# Designing a minibinder against a DUF1499 protein

Our target is a DUF1499 domain-containing protein from Bacillota.

Target sequence: MIRDYTVSLSPEQAASAIIETITQEKALFRIGKDPGILLDNYRINSSSGTIISLILTKYYIRVGSFITLAITISNLLGVTTIHVSTGGHKRWSKEGEDFGAGSDFMDMVEKALADYIVQRET

Starting binder: QLSKAKVYEYEVKLSSGSRYFVKASYLPNNKSYHVNIYRISKSGIEISVALAFIKDNGKIRIIEKKMSDEDFEEVVRKFREKVKND

Predicted structure:
């Protein structure tokens, strides 16, 4: 599953907003059990711009496993773009079903960015 | 006016002689300051050494820290003073 966004935030701002939303203990845990975990936060800065690579994982009880997001954030095209990817682990999911967990995890990223999303080229 | 993020970018020199570069933002939707701290190498390269969230109530959540506790606390204290005077 892949989702793409363009946002008005800087790459650093977008990364930190996503990290805070996914790893936040208070707001997300009144009902849920486990916060998301930041596995990697890799940054490349150059005169041409910034690329940030995030790996975030979250346990989903209905799957009995972790779902992992790979997120690439870049302003190399003159605007901050965010590429969100997940691959299912068929070995650990029942018949390749995740019961909407992958989509729900992706929705958290969209929620973090919601007020900053810039519509695509018209 | 949700587009009114405040941005803070500055170098800080600590009493220890250590130098750091702070890139922080206040994001209204998150009700927090997102504080990125970098060490500047001898070649001028920014090396990320900390990420912390400072809530409006003053509580700090440390996401990553690869710097001494003493240096981190001094950087955060100076950041709070800068925000208070702003």
């Amino acid at each position: 599953m892949i989702r793409d966004y363009t946002v008005s935030l800087s790459p650093e701002q977008a990364a930190s907003a996503i990290i805070e939303t996914i790893t936040q203990e208070k707001a997300l845990f009144r009902i849920g059990k486990d916060p998301g975990i930041l596995l990697d936060n890799y940054r490349i800065n150059s005169s041409s711009g910034t690329i940030i690579s995030l790996i975030l994982t979250k346990y989903y009880i209905r799957v009995g496993s972790f779902i992992t997001l790979a997120i690439t954030i870049s302003n190399l095209l003159g605007v901050t773009t965010i590429h969100v990817s997940t691959g299912g682990h068929k070995r650990w999911s029942k018949e390749g079903e995740d019961f909407g967990a992958g989509s729900d995890f992706m929705d958290m990223v969209e929620k973090a960015l919601a007020d900053y999303i810039v519509q695509r080229e018209t | 006016q949700l587009s009114k993020a405040k941005v803070y970018e500055y170098e800080v020199k600590l009493s220890s002689g250590s130098r750091y570069f702070v890139k922080a933002s206040y994001l209204p939707n998150n009700k927090s300051y997102h504080v990125n701290i970098y060490r500047i190498s001898k070649s001028g390269i920014e090396i990320s050494v900390a990420l912390a969230f400072i809530k409006d109530n003053g509580k700090i959540r440390i996401i990553e820290k690869k710097m001494s506790d003493e240096d981190f606390e001094e950087v955060v204290r100076k950041f709070r003073e800068k925000v208070k005077n702003d």

Every structure and binding outcome here is computed; nothing has been measured.

## K23V

We begin with the binder's Lys23, which forms a salt bridge with the target's Glu12. For K23V, predicted binding is lower. The mutant has no reliable placement on the target, probably because valine lacks the reach and charge to pair with Glu12. The starting design remains our parent, the best so far.

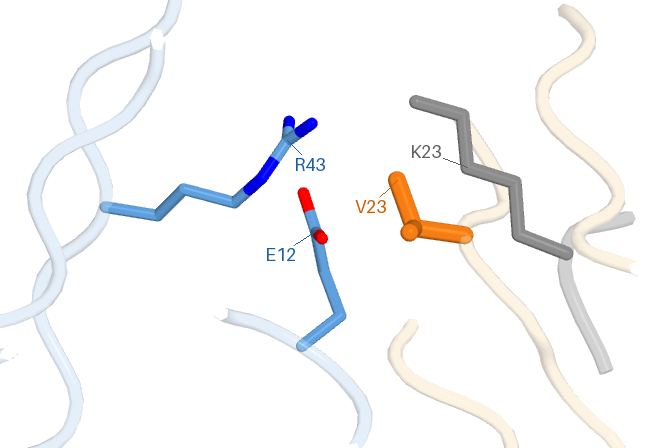
K23V beside target Glu12 and Arg43, with the old side chain gray, the new one orange and target residues blue. These views use one predicted model apiece and draw its polar contacts as dashes; a bond that most other predictions lack is treated as absent in the text.

## L2R/N30I

Next come two loop swaps. Leu2 rests against target Asp115, and Asn30 hydrogen-bonds to target Glu20. Relative to the parent, L2R/N30I makes the modelled interaction much weaker, and the docking becomes uncertain. Isoleucine cannot supply that hydrogen bond, but either swap could be responsible.

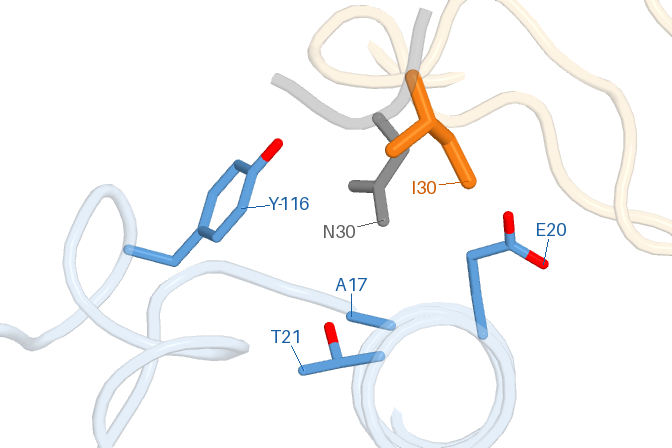
N30I with target Ala17, Glu20, Thr21 and Tyr116.

## H34Y/F53Y

His34 hydrogen-bonds to Ser16 and Glu20 on a target helix, while Phe53 lies against both and Ile19. This mutant shows a large loss in predicted affinity, with no dependable binding mode. Both tyrosines add bulk, which may crowd the helix.

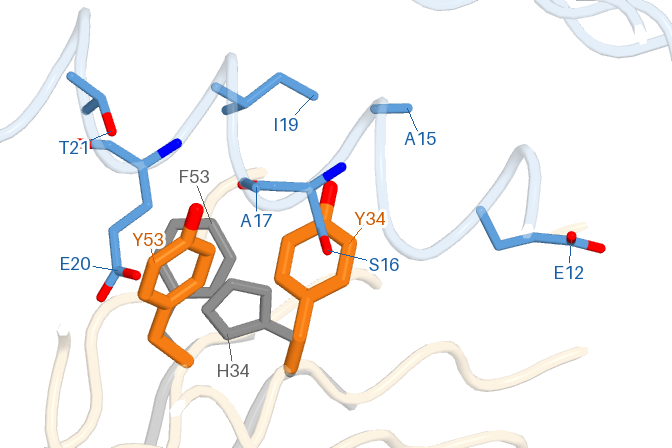
H34Y/F53Y laid onto the parent's pose, near target Ser16, Ile19 and Glu20.

## S32H

Ser32 also hydrogen-bonds to target Glu20. Carrying S32H, the modelled complex appears about as stable as the parent. Histidine keeps that bond. Elsewhere, backbone hydrogen bonds form with target Arg43 and Asn45, while binder Lys55 loses its salt bridge to Glu20. The changes may cancel, and we keep serine.

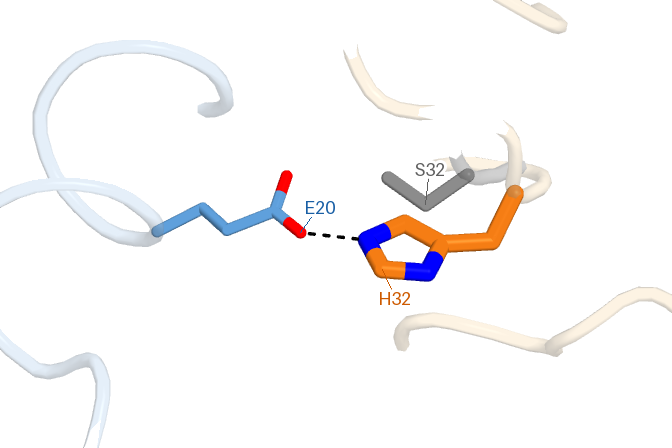
S32H beside target Glu20.

## I63A

Ile63 only grazes the target's Ile19, Thr23 and Leu38. Predicted engagement by the I63A mutant intensifies, making it our new parent. Alanine itself contributes little contact, but binder Arg61 now bonds to the backbone of target Glu20, Glu64 meets target Leu38, and Asn29 meets target Tyr116. Perhaps a smaller side chain lets the surfaces settle together.

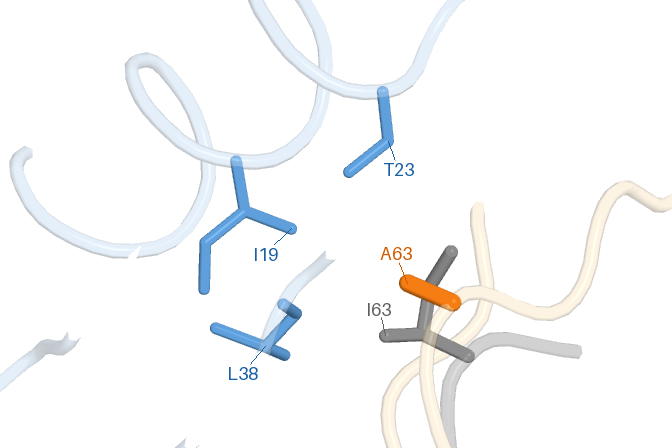
I63A facing target Ile19, Thr23 and Leu38.

## L51F/A63I

Leu51 sits against target Ser16 and Ile19, and Ala63 brushes Ile19 and Leu38. For L51F/A63I, predicted binding is far lower, with no convincing docked arrangement. Restoring isoleucine presumably surrenders the last gain. Since the starting design docked with Ile63, we may also suspect that Phe51 fits poorly.

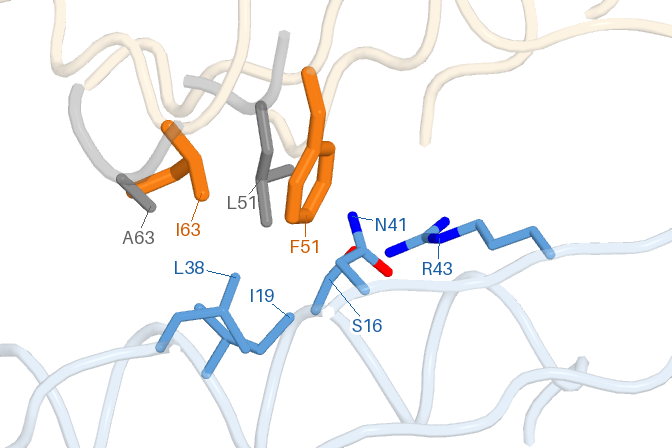
L51F/A63I near target Ser16, Ile19 and Leu38.

## S32K

We return to Ser32 and its hydrogen bond with target Glu20. Relative to the parent, S32K makes the predicted interaction stronger, so we carry it forward. Lysine forms a salt bridge with Glu20, although binder Lys55 and His34 give up their bonds to it. A long, flexible polar side chain may reach this glutamate more comfortably.

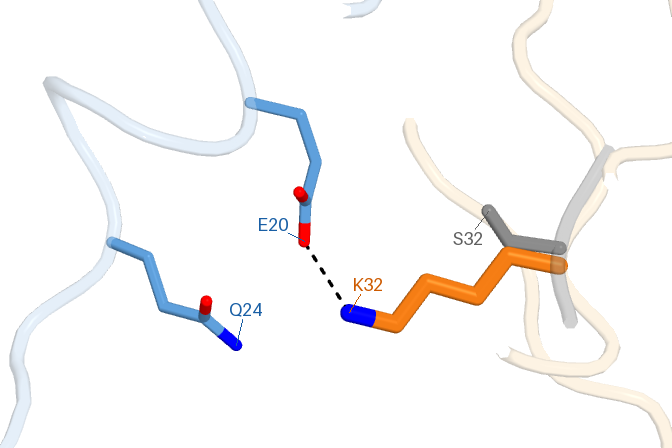
S32K with target Glu20 and Gln24.

## H34F/N36A

His34 now hydrogen-bonds to target Ser16 and leans on Glu20, while Asn36 skims target Glu12 and Ser16. The double mutant shows a large loss in computed affinity. Phe34 still touches Ser16, but without the hydrogen bond or the Glu20 contact, and Ala36 makes only glancing contact. Losing histidine's polar ring is a plausible cause, though we cannot separate the swaps.

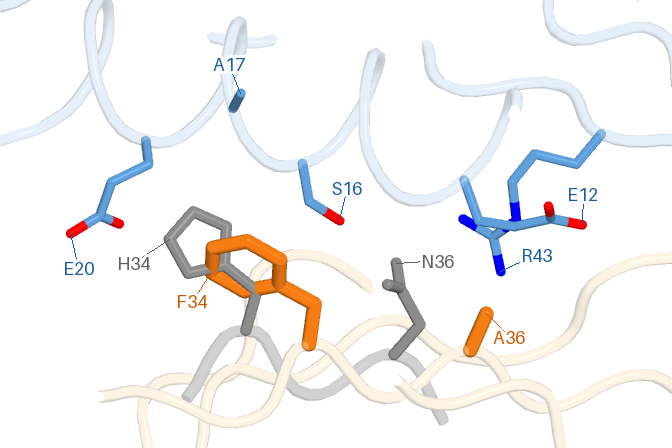
H34F/N36A near target Glu12, Ser16, Glu20 and Arg43.

## L51I/R61Y

Leu51 covers target Ser16 and Ile19. Arg61 hydrogen-bonds to target Thr23 and the backbone of Glu20, and touches Gln24. Carrying L51I/R61Y, the predicted complex appears far less stable than the parent, and its geometry is uncertain. Tyrosine is unlikely to reproduce arginine's bonding, and isoleucine's branching near the backbone may also fit badly.

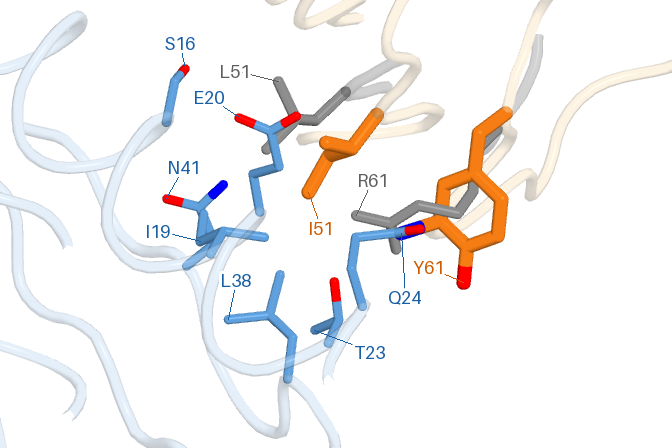
L51I/R61Y with target Ser16, Ile19, Glu20, Thr23 and Gln24.

## F53K/R61Y

Here the same swap at Arg61 joins one at Phe53, which covers target Ser16, Ile19 and Glu20. Predicted engagement wanes sharply, leaving no trustworthy placement. Lysine could in principle pair with Glu20, but it removes a broad nonpolar face from Ile19. With Arg61 also gone, the blame remains uncertain.

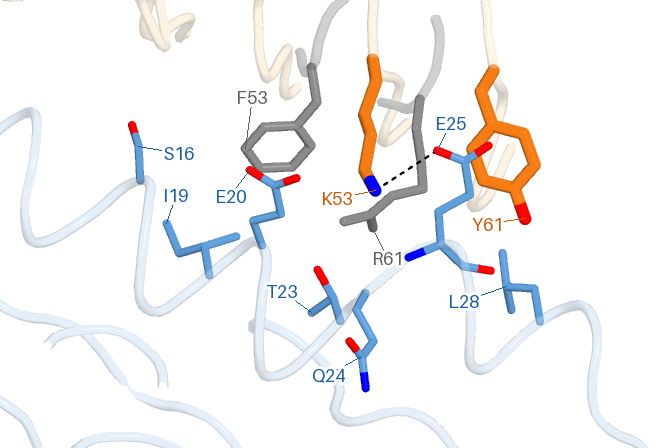
F53K/R61Y near target Ile19, Glu20, Thr23 and Gln24.

## L51R

Now Leu51, lying against target Ser16 and Ile19, changes alone. For L51R, predicted binding is much lower, and the mutant finds no clear seat. This spot probably needs a compact nonpolar side chain, which also fits the results for mutants containing Phe51 or Ile51.

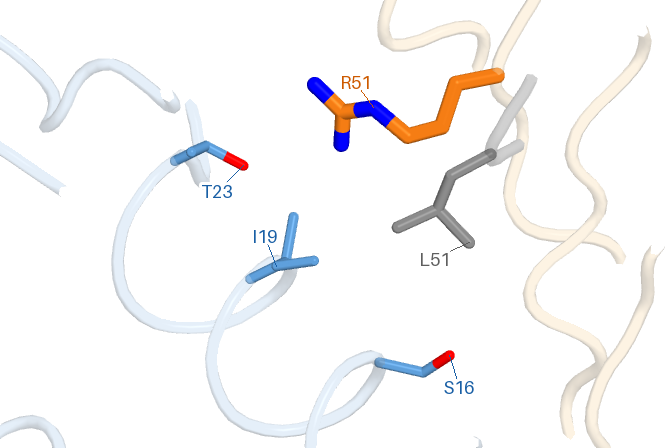
L51R facing target Ser16, Ile19 and Thr23.

## L27F/K32Q

Leu27 scarcely reaches target Tyr116, and Lys32 holds its salt bridge with target Glu20. Relative to the parent, L27F/K32Q makes the predicted interaction much stronger, and this mutant becomes the parent.

Phe27 spreads across target Gln13, Ala17 and Tyr116, while Gln32 lies along Glu20 and hydrogen-bonds to it. Binder Leu2 gains contact with target Leu9 and Gln13, and Ser48 bonds to target Asn41. The ring may fill space that leucine left open, but this mutant alone cannot assign credit.

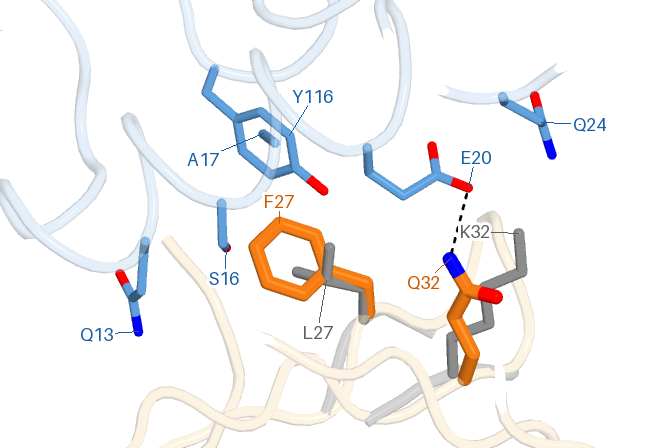
L27F/K32Q with target Gln13, Ala17, Glu20 and Tyr116.

## V7Q

Val7 makes faint contact with target Gln13. The V7Q mutant shows essentially no change in predicted affinity, so valine stays. Glutamine does hydrogen-bond to Gln13, but such a bond may do little more than replace one with water.

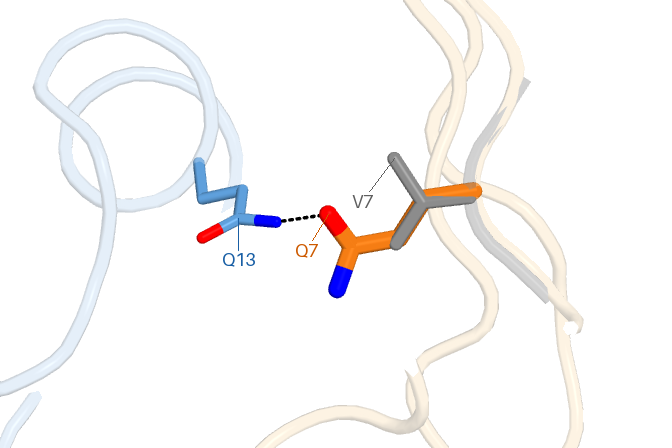
V7Q beside target Gln13.

## K23E/N36D

Lys23 pairs with target Glu12, though it also lies near the positive target Arg43. Asn36 just brushes Glu12 and Ser16. Carrying K23E/N36D, the modelled complex appears much less stable than the parent. The salt bridge is gone, Glu23 sits close to Glu12, and Asp36 adds negative charge nearby. Repulsion is the likely explanation, and the lost bridge echoes K23V.

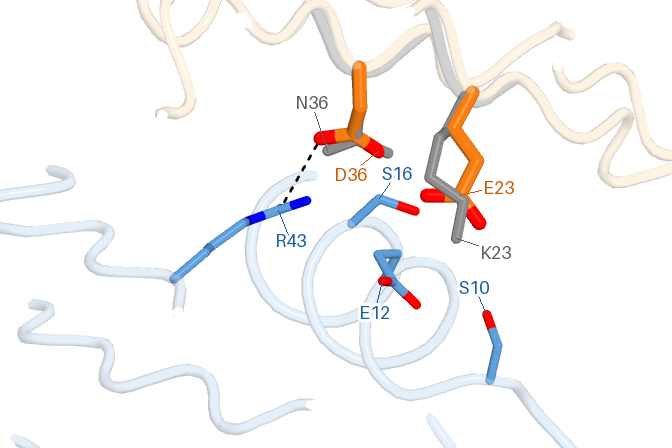
K23E/N36D near target Glu12, Ser16 and Arg43.

## H34V

His34, bonded to target Ser16 and touching Glu20, now changes by itself. Predicted engagement by H34V falls steeply, and no reliable complex emerges. Valine offers neither a ring nor a hydrogen bond. Taken with the paired tyrosine and phenylalanine swaps, this suggests that histidine's size and polarity both matter.

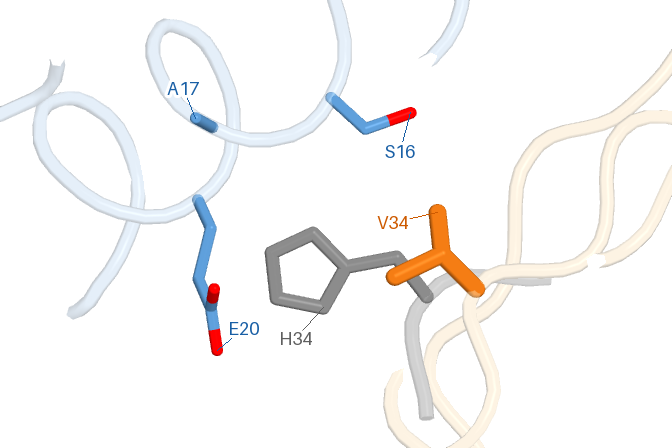
H34V with target Ser16, Ala17 and Glu20.

## Q32K

Gln32 lies along target Glu20 and hydrogen-bonds to it. For Q32K, predicted binding is about steady, and we keep glutamine. Lysine restores the salt bridge, and binder Asn29 gains a hydrogen bond to target Tyr116, without net benefit. This mutant differs from the earlier Lys32 parent only by L27F, so we can now credit that large predicted gain mainly to Phe27.

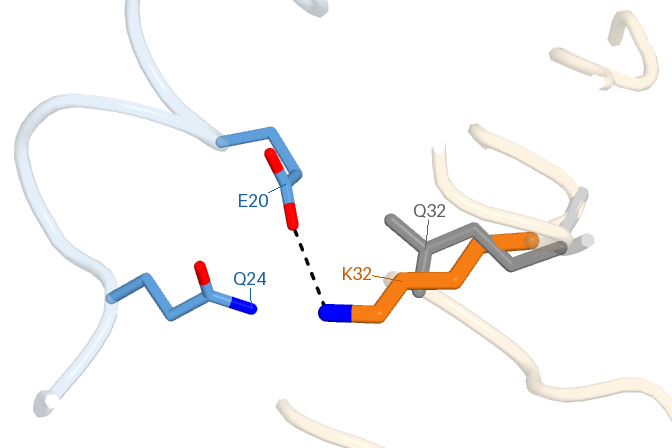
Q32K beside target Glu20 and Gln24.

## What this target wants

Our best design carries L27F/S32Q/I63A. It is predicted to bind far better than the start, with a confidently modelled interface.

Final binder: QLSKAKVYEYEVKLSSGSRYFVKASYFPNNKQYHVNIYRISKSGIEISVALAFIKDNGKIRIAEKKMSDEDFEEVVRKFREKVKND

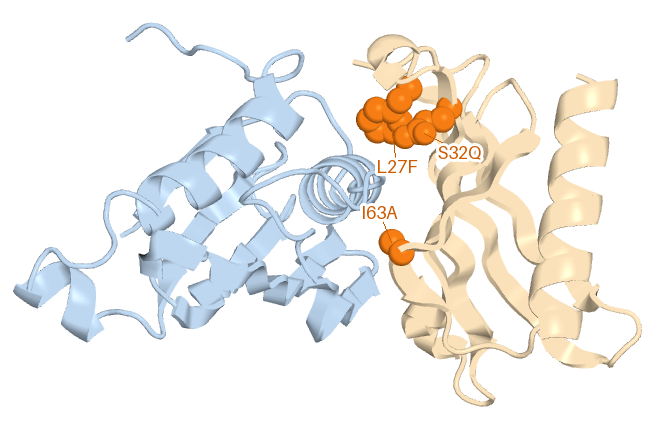
The final complex, with the target pale blue, the binder pale orange and the side chains that differ from the start as orange spheres.

The predictions favor binder strands laid against the target helix bearing Glu12 through Thr23. They favor phenylalanine at binder position 27, bridging target Gln13, Ala17 and Tyr116, and leucine at 51, against Ser16 and Ile19. Phe53, over Ile19 and Glu20, also looks worth keeping, although it was only changed in pairs. At 63, small alanine is preferred to isoleucine.

Around this core, the models favor specific polar partners: binder Lys23 for target Glu12, His34 for Ser16, and glutamine or lysine at 32 for Glu20. Arg61 appears to anchor Glu20 and Thr23, again on evidence from paired swaps.

The predictions argue against acidic side chains near target Glu12, nonpolar replacements for binder Lys23 or His34, and charge or extra bulk at position 51. And as position 7 shows, an added hydrogen bond need not raise predicted affinity.